Designing a minibinder for a DUF6301 family protein

The target is a DUF6301 family protein from Corynebacterium, and the sequence below may be one domain of it. The binder is a 63-residue helical minibinder.

Target sequence: MTTLNTVAKEQLCPLVTLLRDAPKPIPFEEFPALYEQLNWEKNRRRGGFTNYDINLPLAAVNEMRGELSRFNARVSDTIKERGAATQAAVRAAFPEVKQSITECIGFAPTGTPLYEEGADWDLDDGSVIRLAVGENVLEFMFMSKMIADLERYERRTGDRPRPSDGRE

Starting binder sequence: NEELRKQIKEALEIFFGDKDLLIDYLEDEKFTKKIVKYTKEFLDITEVDDETVASIIKSIAKE

In silico complex, binder last:
């Protein structure tokens, strides 16, 4: 398997546009409705399964102060083996998915993650859509303004927020 | 046995990143069955029944 399987643009655009266009802040209790609109299966608490044709279609959400602070999904197959060859395969798959998200969202990436390799699209409302080059997989991430601002603060200052703050 | 458990534990670390997420999924029997299915496919396990794999996964979650 020399080419990593990724989620097609046609499946990415509904996700990207739903999160781009949702009024912010998004209440956490609305994540089941977001999953329903995407035809994803939710679990009782904070995640579920996407309908993507990948080997591990996991999705997750997080709450902070009543808001949907993170909305994440895998957008490629997940590779079992660790190491440089796996990292290279994930990195090789990144440009195609980055281009797909760019076309879905309507503008080019505005930045990169502080703690990982990837691309960020800053939305006008201060939230961020991210594509991350994970260790074994490409990950889609939505981050609320509250979470994105914590990282913006860390980038400006070098001061890492404490875990007890819940990454505000 | 011990090698199988190790393989499953390593796969679950790739799947979930943190144990709390795994625990959340295992609270729903439908999702437990899906996790077992994905684990067996991911590791190419063909000779172990689903119940045994599920038991191992639940044991790992309780560590």
């Amino acid at each position: 398997m020399t080419t990593l399987n990724t989620v097609a643009k046609e499946q990415l655009c509904p996700l990207v546009t739903l999160l781009r266009d949702a009024p912010k802040p998004i209440p956490f209790e609305e994540f089941p409705a977001l999953y329903e609109q995407l035809n994803w299966e939710k679990n009782r608490r904070r995640g579920g399964f996407t309908n993507y044709d990948i080997n591990l279609p996991l999705a997750a959400v997080n709450e902070m102060r009543g808001e949907l602070s993170r909305f994440n999904a895998r957008v490629s197959d997940t590779i079992k083996e660790r190491g440089a060859a796996t990292q290279a395969a994930v990195r090789a798959a990144f440009p195609e998915v980055k281009q797909s998200i760019t076309e879905c969202i309507g503008f080019a990436p505005t930045g990169t993650p502080l703690y990982e390799e990837g691309a960020d699209w800053d939305l006008d409302d201060g939230s961020v859509i991210r594509l991350a080059v994970g260790e074994n997989v490409l990950e889609f991430m939505f981050m609320s303004k509250m979470i994105a601002d914590l990282e913006r603060y860390e980038r400006r200052t070098g001061d890492r927020p404490r875990p007890s703050d819940g990454r505000e | 046995n011990e090698e199988l458990r190790k393989q499953i534990k390593e796969a679950l670390e790739i799947f979930f990143g943190d144990k709390d997420l795994l625990i959340d999924y295992l609270e729903d029997e439908k999702f437990t069955k899906k996790i077992v299915k994905y684990t067996k496919e991911f590791l190419d396990i063909t000779e172990v029944d689903d119940e045994t794999v599920a038991s191992i996964i639940k044991s790992i979650a309780k560590e």

The site combines greasy and charged surface. Target strands supply G47, G48, F49, L58, A59, A60 and R74. Nearby loops add L56, P57, T78, I79 and K80, plus a charged run from E41 through R44, R45 and R46.

The starting binder meets it with three helices. On helix 1, I14 and F15 make backbone hydrogen bonds to target R74, while F16 packs on L58. On helix 2, D24 and E27 pair with target arginines, and Y25 hydrogen-bonds to the backbone of G48 and A59. On helix 3, K30 and K34 form salt bridges with target E41, and F31, Y38 and F42 supply aromatic packing.

Every structure and every binding effect described here is a computed inference, not an experimental observation. Each step changes the running best, which is replaced only when a variant is predicted to beat it.

Step 1. Problem: What happens with D20Q/K34L? Binder D20, on helix 2, only grazes target R46. K34, on helix 3, forms a salt bridge with target E41 and packs on F49. Solution: Predicted affinity is lower, so the start remains the running best. The model settles on no reliable placement, leaving no new contacts to read. Losing the positive charge opposite E41 is a plausible cause, but the mutations came together.

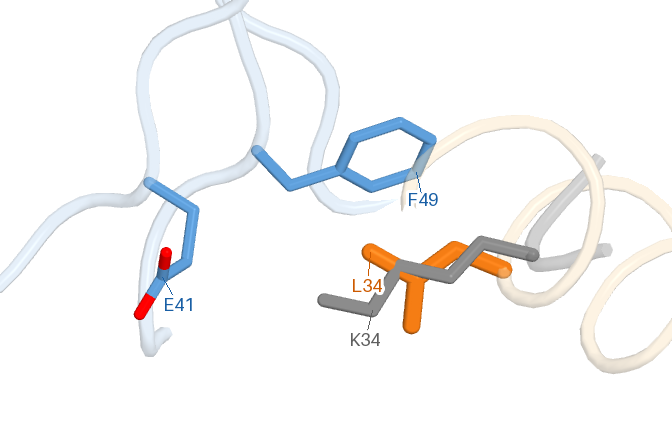
K34L, with the old side chain in gray, the new one in orange and target residues E41 and F49 in blue. In every panel, a dashed line is a polar contact in that particular model; the text goes by what most predictions agree on, which may be fewer bonds.

Step 2. Problem: Can helix 1 take I14P/F16R? I14 makes a backbone hydrogen bond to target R74, and F16 packs on target L58. Solution: The pair is predicted to impair binding, and the running best stands. The variant's pose is too uncertain to interpret. Proline generally disrupts helices, and arginine is a poor match for greasy L58, so either change could contribute.

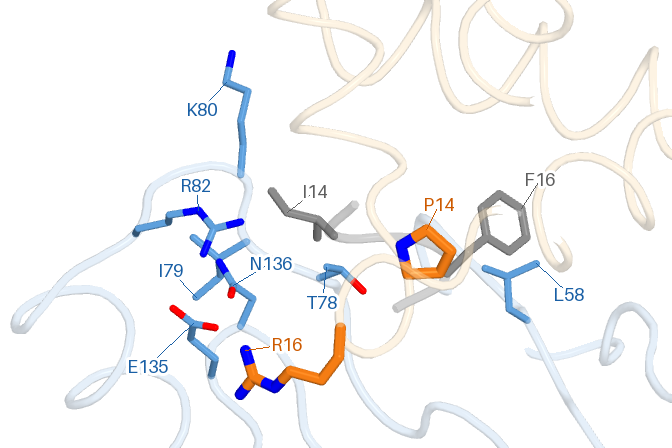
I14P/F16R laid onto the earlier design's pose, with target residues L58, T78, I79, K80, R82, E135 and N136.

Step 3. Problem: What do F15E/K30M do? F15 packs on target L56 and makes a backbone hydrogen bond to R74. K30, on helix 3, forms a salt bridge with target E41. Solution: Predicted affinity is essentially unchanged, and the running best stays. E15 keeps both of F15's contacts, while M30 has no lasting one. Elsewhere, D24 gains a backbone hydrogen bond to target N43 and F42 packs on L56. These gains may offset the lost salt bridge.

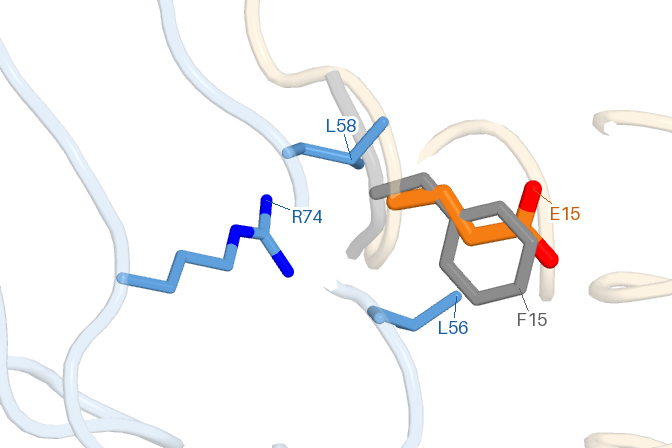
F15E, with target residues L56, L58 and R74.

Step 4. Problem: Does T39I matter? T39 sits on helix 3 without a steady target contact. Solution: It is predicted to diminish binding, so the running best is kept. The model gives no dependable pose, and since T39 had no steady contact to lose, the contacts do not explain the drop.

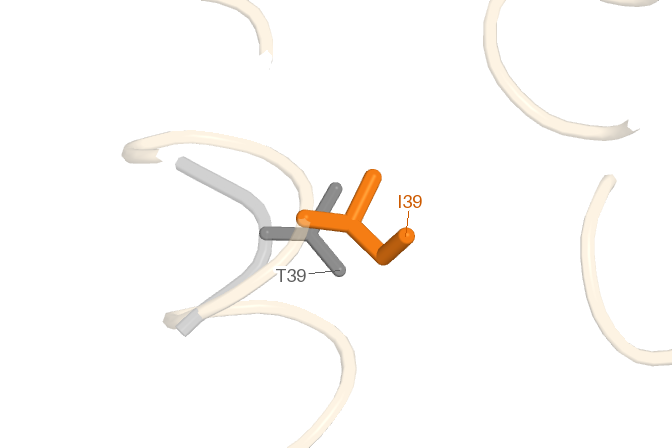
T39I on helix 3, with no target residue close enough to draw.

Step 5. Problem: How much does the acid at position 20 contribute? D20A removes its charge on helix 2, where D20 lies at the edge of contact with target R46. Solution: Predicted affinity holds level, and the running best does not change. A20 keeps the same marginal contact with R46, which suggests that the charge adds little here.

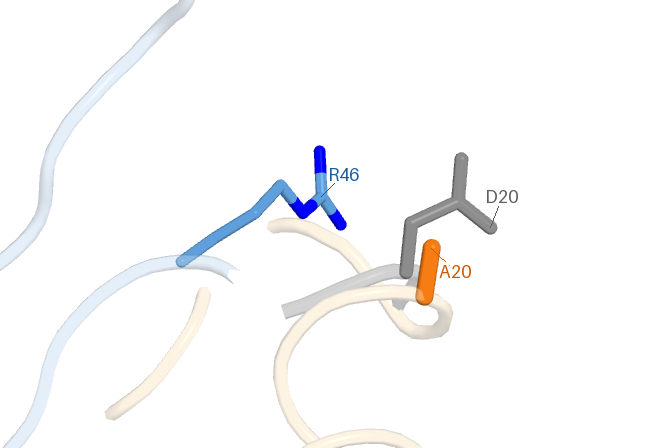
D20A, with target residue R46.

Step 6. Problem: What follows from N1S/F15A? N1 is in a loop with no steady target contact. F15 packs on target L56 and makes a backbone hydrogen bond to R74. Solution: The pair is predicted to improve binding and becomes the running best. A15 keeps both contacts, S1 still has none, and F42 now packs on L56. A small side chain appears to be enough at position 15, though the two mutations were not separated.

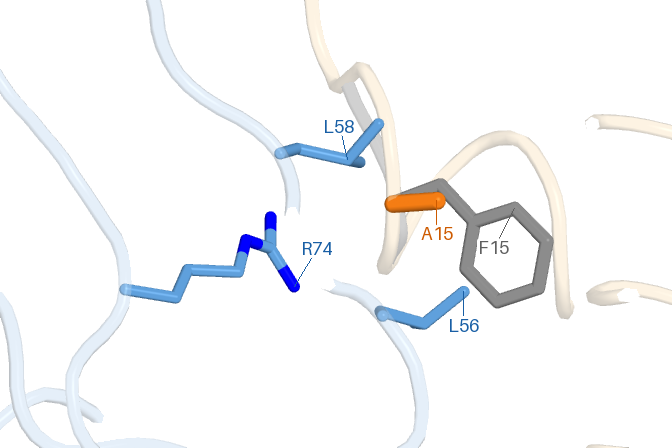
F15A, with target residues L56, L58 and R74.

Step 7. Problem: What does T39I do in the new running best, which carries S1 and A15? T39 still has no steady target contact. Solution: This time predicted affinity is higher, and the variant is carried forward. I39 makes no steady contact either, so the interface does not explain the gain. The same mutation was unfavorable in the starting background, so its effect seems to depend on the rest of the binder.

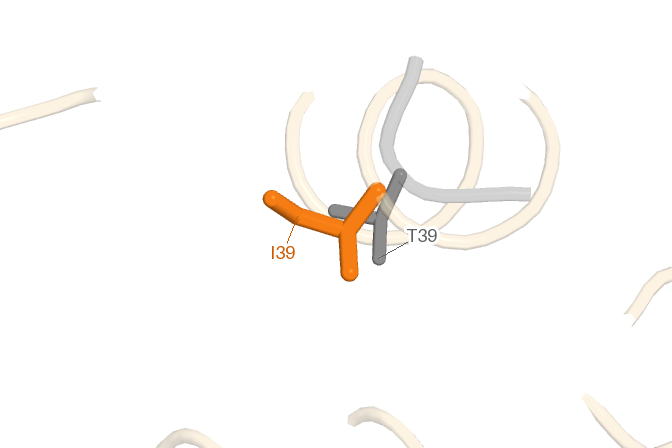
T39I in the S1/A15 background, with no target residue close enough to draw.

Step 8. Problem: Can a loop residue away from the interface become proline? D49P changes a position with no steady target contact. Solution: The prediction barely moves, and the running best remains. P49 also stays clear of the target, consistent with a position that has little direct role in binding.

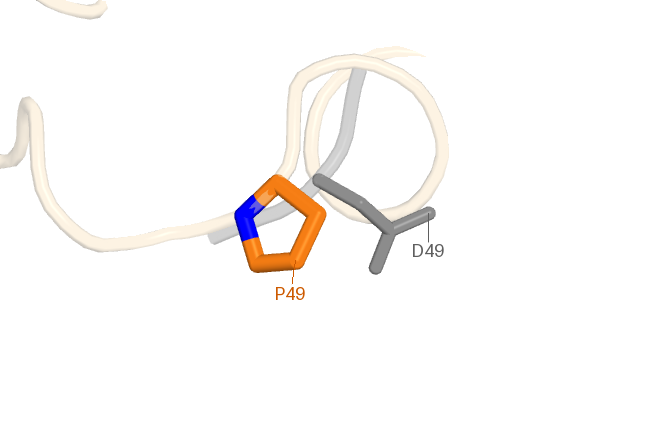
D49P in a binder loop, with no target residue close enough to draw.

Step 9. Problem: What is the effect of A15F/F31L? A15 makes a backbone hydrogen bond to target R74. F31 packs on target E41, K42, N43, G48 and F49. Solution: Predicted affinity is far lower, and the running best stands. No trustworthy pose emerges. Leucine lacks phenylalanine's aromatic ring, but F15 returns as well, so the loss cannot be assigned to either change.

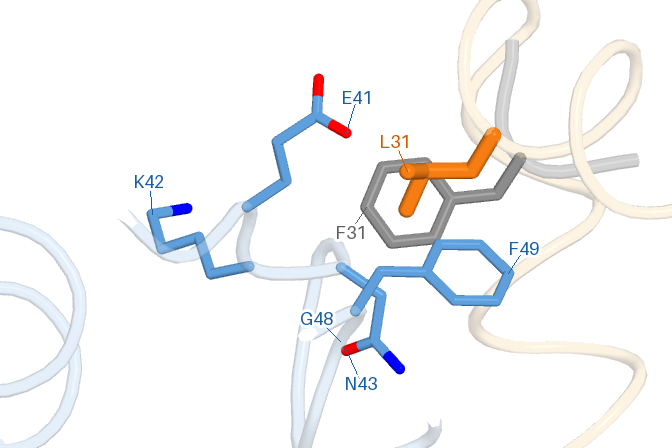
F31L, with target residues E41, K42, N43, G48 and F49.

Step 10. Problem: Can helix 1 become more polar through I14Q/A15K? Both residues make backbone hydrogen bonds to target R74, and I14 also packs on K80. Solution: The pair is predicted to impair binding severely, so it is not kept. The model cannot place the variant with confidence. One possible reason is that K15 brings positive charge near R74, which is also positive.

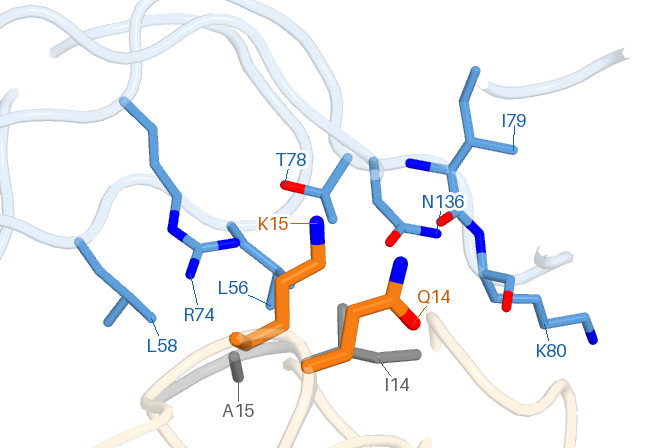
I14Q/A15K laid onto the earlier design's pose, with target residues L56, L58, R74, T78, I79, K80 and N136.

Step 11. Problem: How does I14Y/K34I fare? I14 makes a backbone hydrogen bond to target R74 and packs on K80. K34 forms a salt bridge with target E41 and packs on F49. Solution: Binding is predicted to diminish greatly, leaving the running best in place. Its pose is unresolved. Isoleucine cannot pair with E41's charge, while tyrosine is bulkier than the residue it replaces, and the test does not separate them.

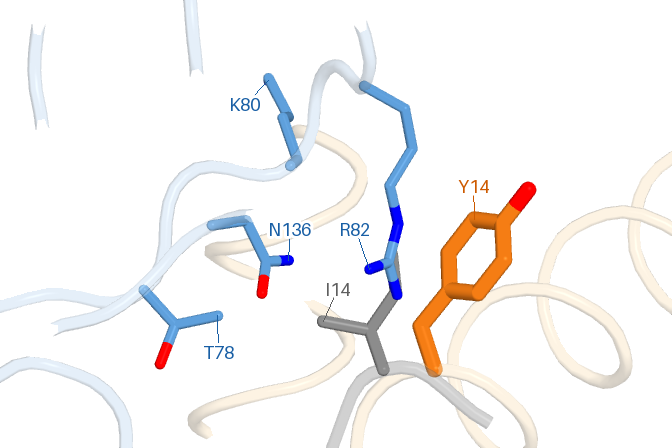
I14Y, with target residues T78, K80, R82 and N136.

Step 12. Problem: Can helix 3 do without two aromatic residues? In F31M/Y38N, F31 packs on target E41, K42, N43, G48 and F49, and Y38 packs on F49 and P57. Solution: Predicted affinity is lower, and the running best holds. M31 still packs on E41, N43 and F49, but N38 makes only marginal contact with F49, N55, L56 and P57. Asparagine's small, polar side chain probably packs less well there.

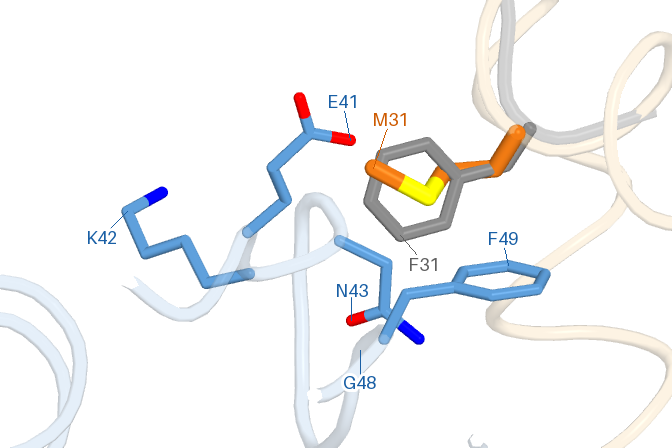
F31M, with target residues E41, K42, N43, G48 and F49.

Step 13. Problem: Does E13 help from helix 1? E13A removes an acid that has no steady target contact. Solution: No real change is predicted, and the running best is retained. A13 has no steady contact either, so this charge seems to matter little to the interface.

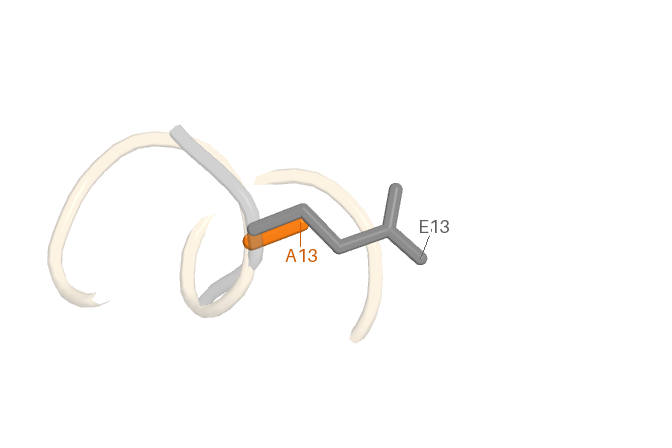
E13A on helix 1, with no target residue close enough to draw.

Step 14. Problem: What do F16L/D18Q change? F16 packs on target L58, and D18, in the loop after helix 1, forms a salt bridge with target R46. Solution: The pair is predicted to impair binding, so the running best continues. L16 still packs on L58, but Q18 has no steady contact. The lost charge pairing is a likely contributor, though the effects are not isolated.

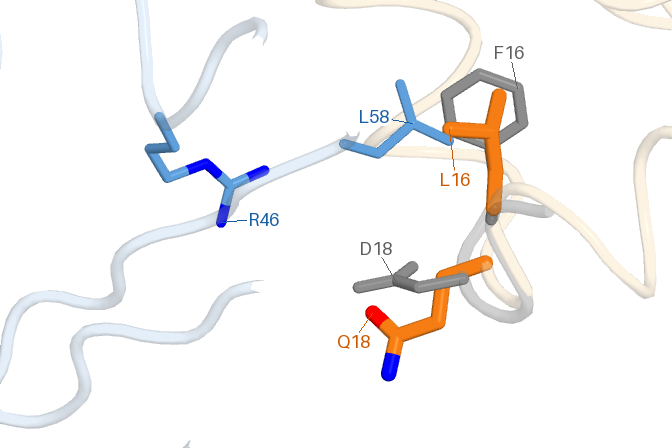
F16L/D18Q, with target residues R46 and L58.

Step 15. Problem: How does helix 3 respond to K34L/F42Q? K34 forms a salt bridge with target E41 and packs on F49. F42 packs on target L56, T78, I79 and K80. Solution: Predicted affinity falls, and the running best stays. L34 packs on F49 and P57, but Q42 keeps only K80. I14 shifts from R74 to E81, R82 and N136, while D24 loses its salt bridge with R46 and Y25 its hydrogen bond to G48. Less greasy packing and a lost charge pair may both contribute.

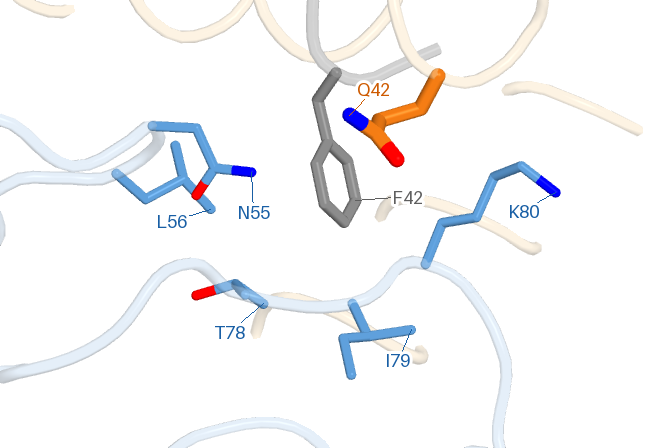
F42Q, with target residues N55, L56, T78, I79 and K80.

Step 16. Problem: What happens when F31I/I35L reshapes the greasy face of helix 3? F31 packs on target E41, K42, N43, G48 and F49, while I35 only skims F49. Solution: The pair is predicted to boost binding by a large margin and becomes the running best. I31 keeps E41, N43 and F49, L35 still skims F49, and E27 now packs on R44. These modest contact changes do not account for the size of the gain, nor show which mutation matters more.

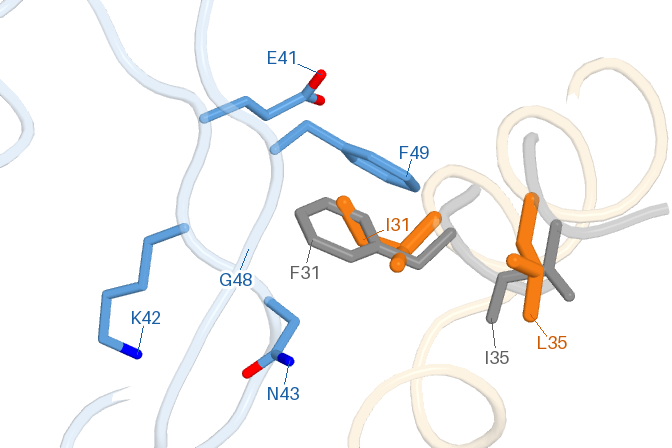
F31I/I35L, with target residues E41, K42, N43, G48 and F49.

The overall best is this last design, which carries N1S/F15A/F31I/I35L/T39I and is predicted to bind far better than the start.

Final binder sequence: SEELRKQIKEALEIAFGDKDLLIDYLEDEKITKKLVKYIKEFLDITEVDDETVASIIKSIAKE

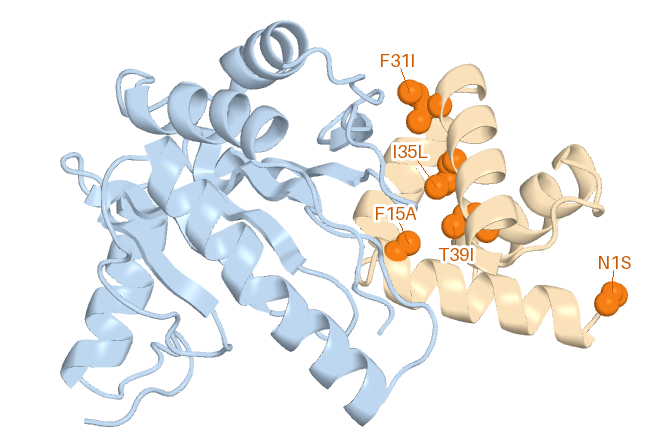
The whole final complex, with the target in pale blue, the binder in pale orange and the side chains that differ from the start as orange spheres.

What this target wants from a binder

The predictions favor a binder that covers the greasy surface and answers the charges around it. On helix 3, K34 should stay positive to face target E41: every variant that lost this charge did worse, though always alongside another mutation. Y38 and F42 favor aromatic side chains, with the same caution. Position 31 wants a greasy residue, and isoleucine appears in the best design, while leucine and methionine appeared only in pairs that fared worse.

On helix 1, keep I14 and F16; every replacement tried came in an unfavorable pair. Alanine serves well at position 15, where lysine and a return to phenylalanine both belonged to much weaker pairs. Acids suit the target's arginines: D18 looks useful against R46, and D24, E27 and D28 face R44 and R45 in the final model, although those three were never mutated. Y25, also untested, bridges G48 and A59.

Avoid placing proline or positive charge on the contacting face of helix 1, or giving up helix 3's charge and aromatic packing together. Positions 13, 20 and 49 tolerate at least some changes. T39I shows that a mutation away from the interface is worth testing again when the background changes.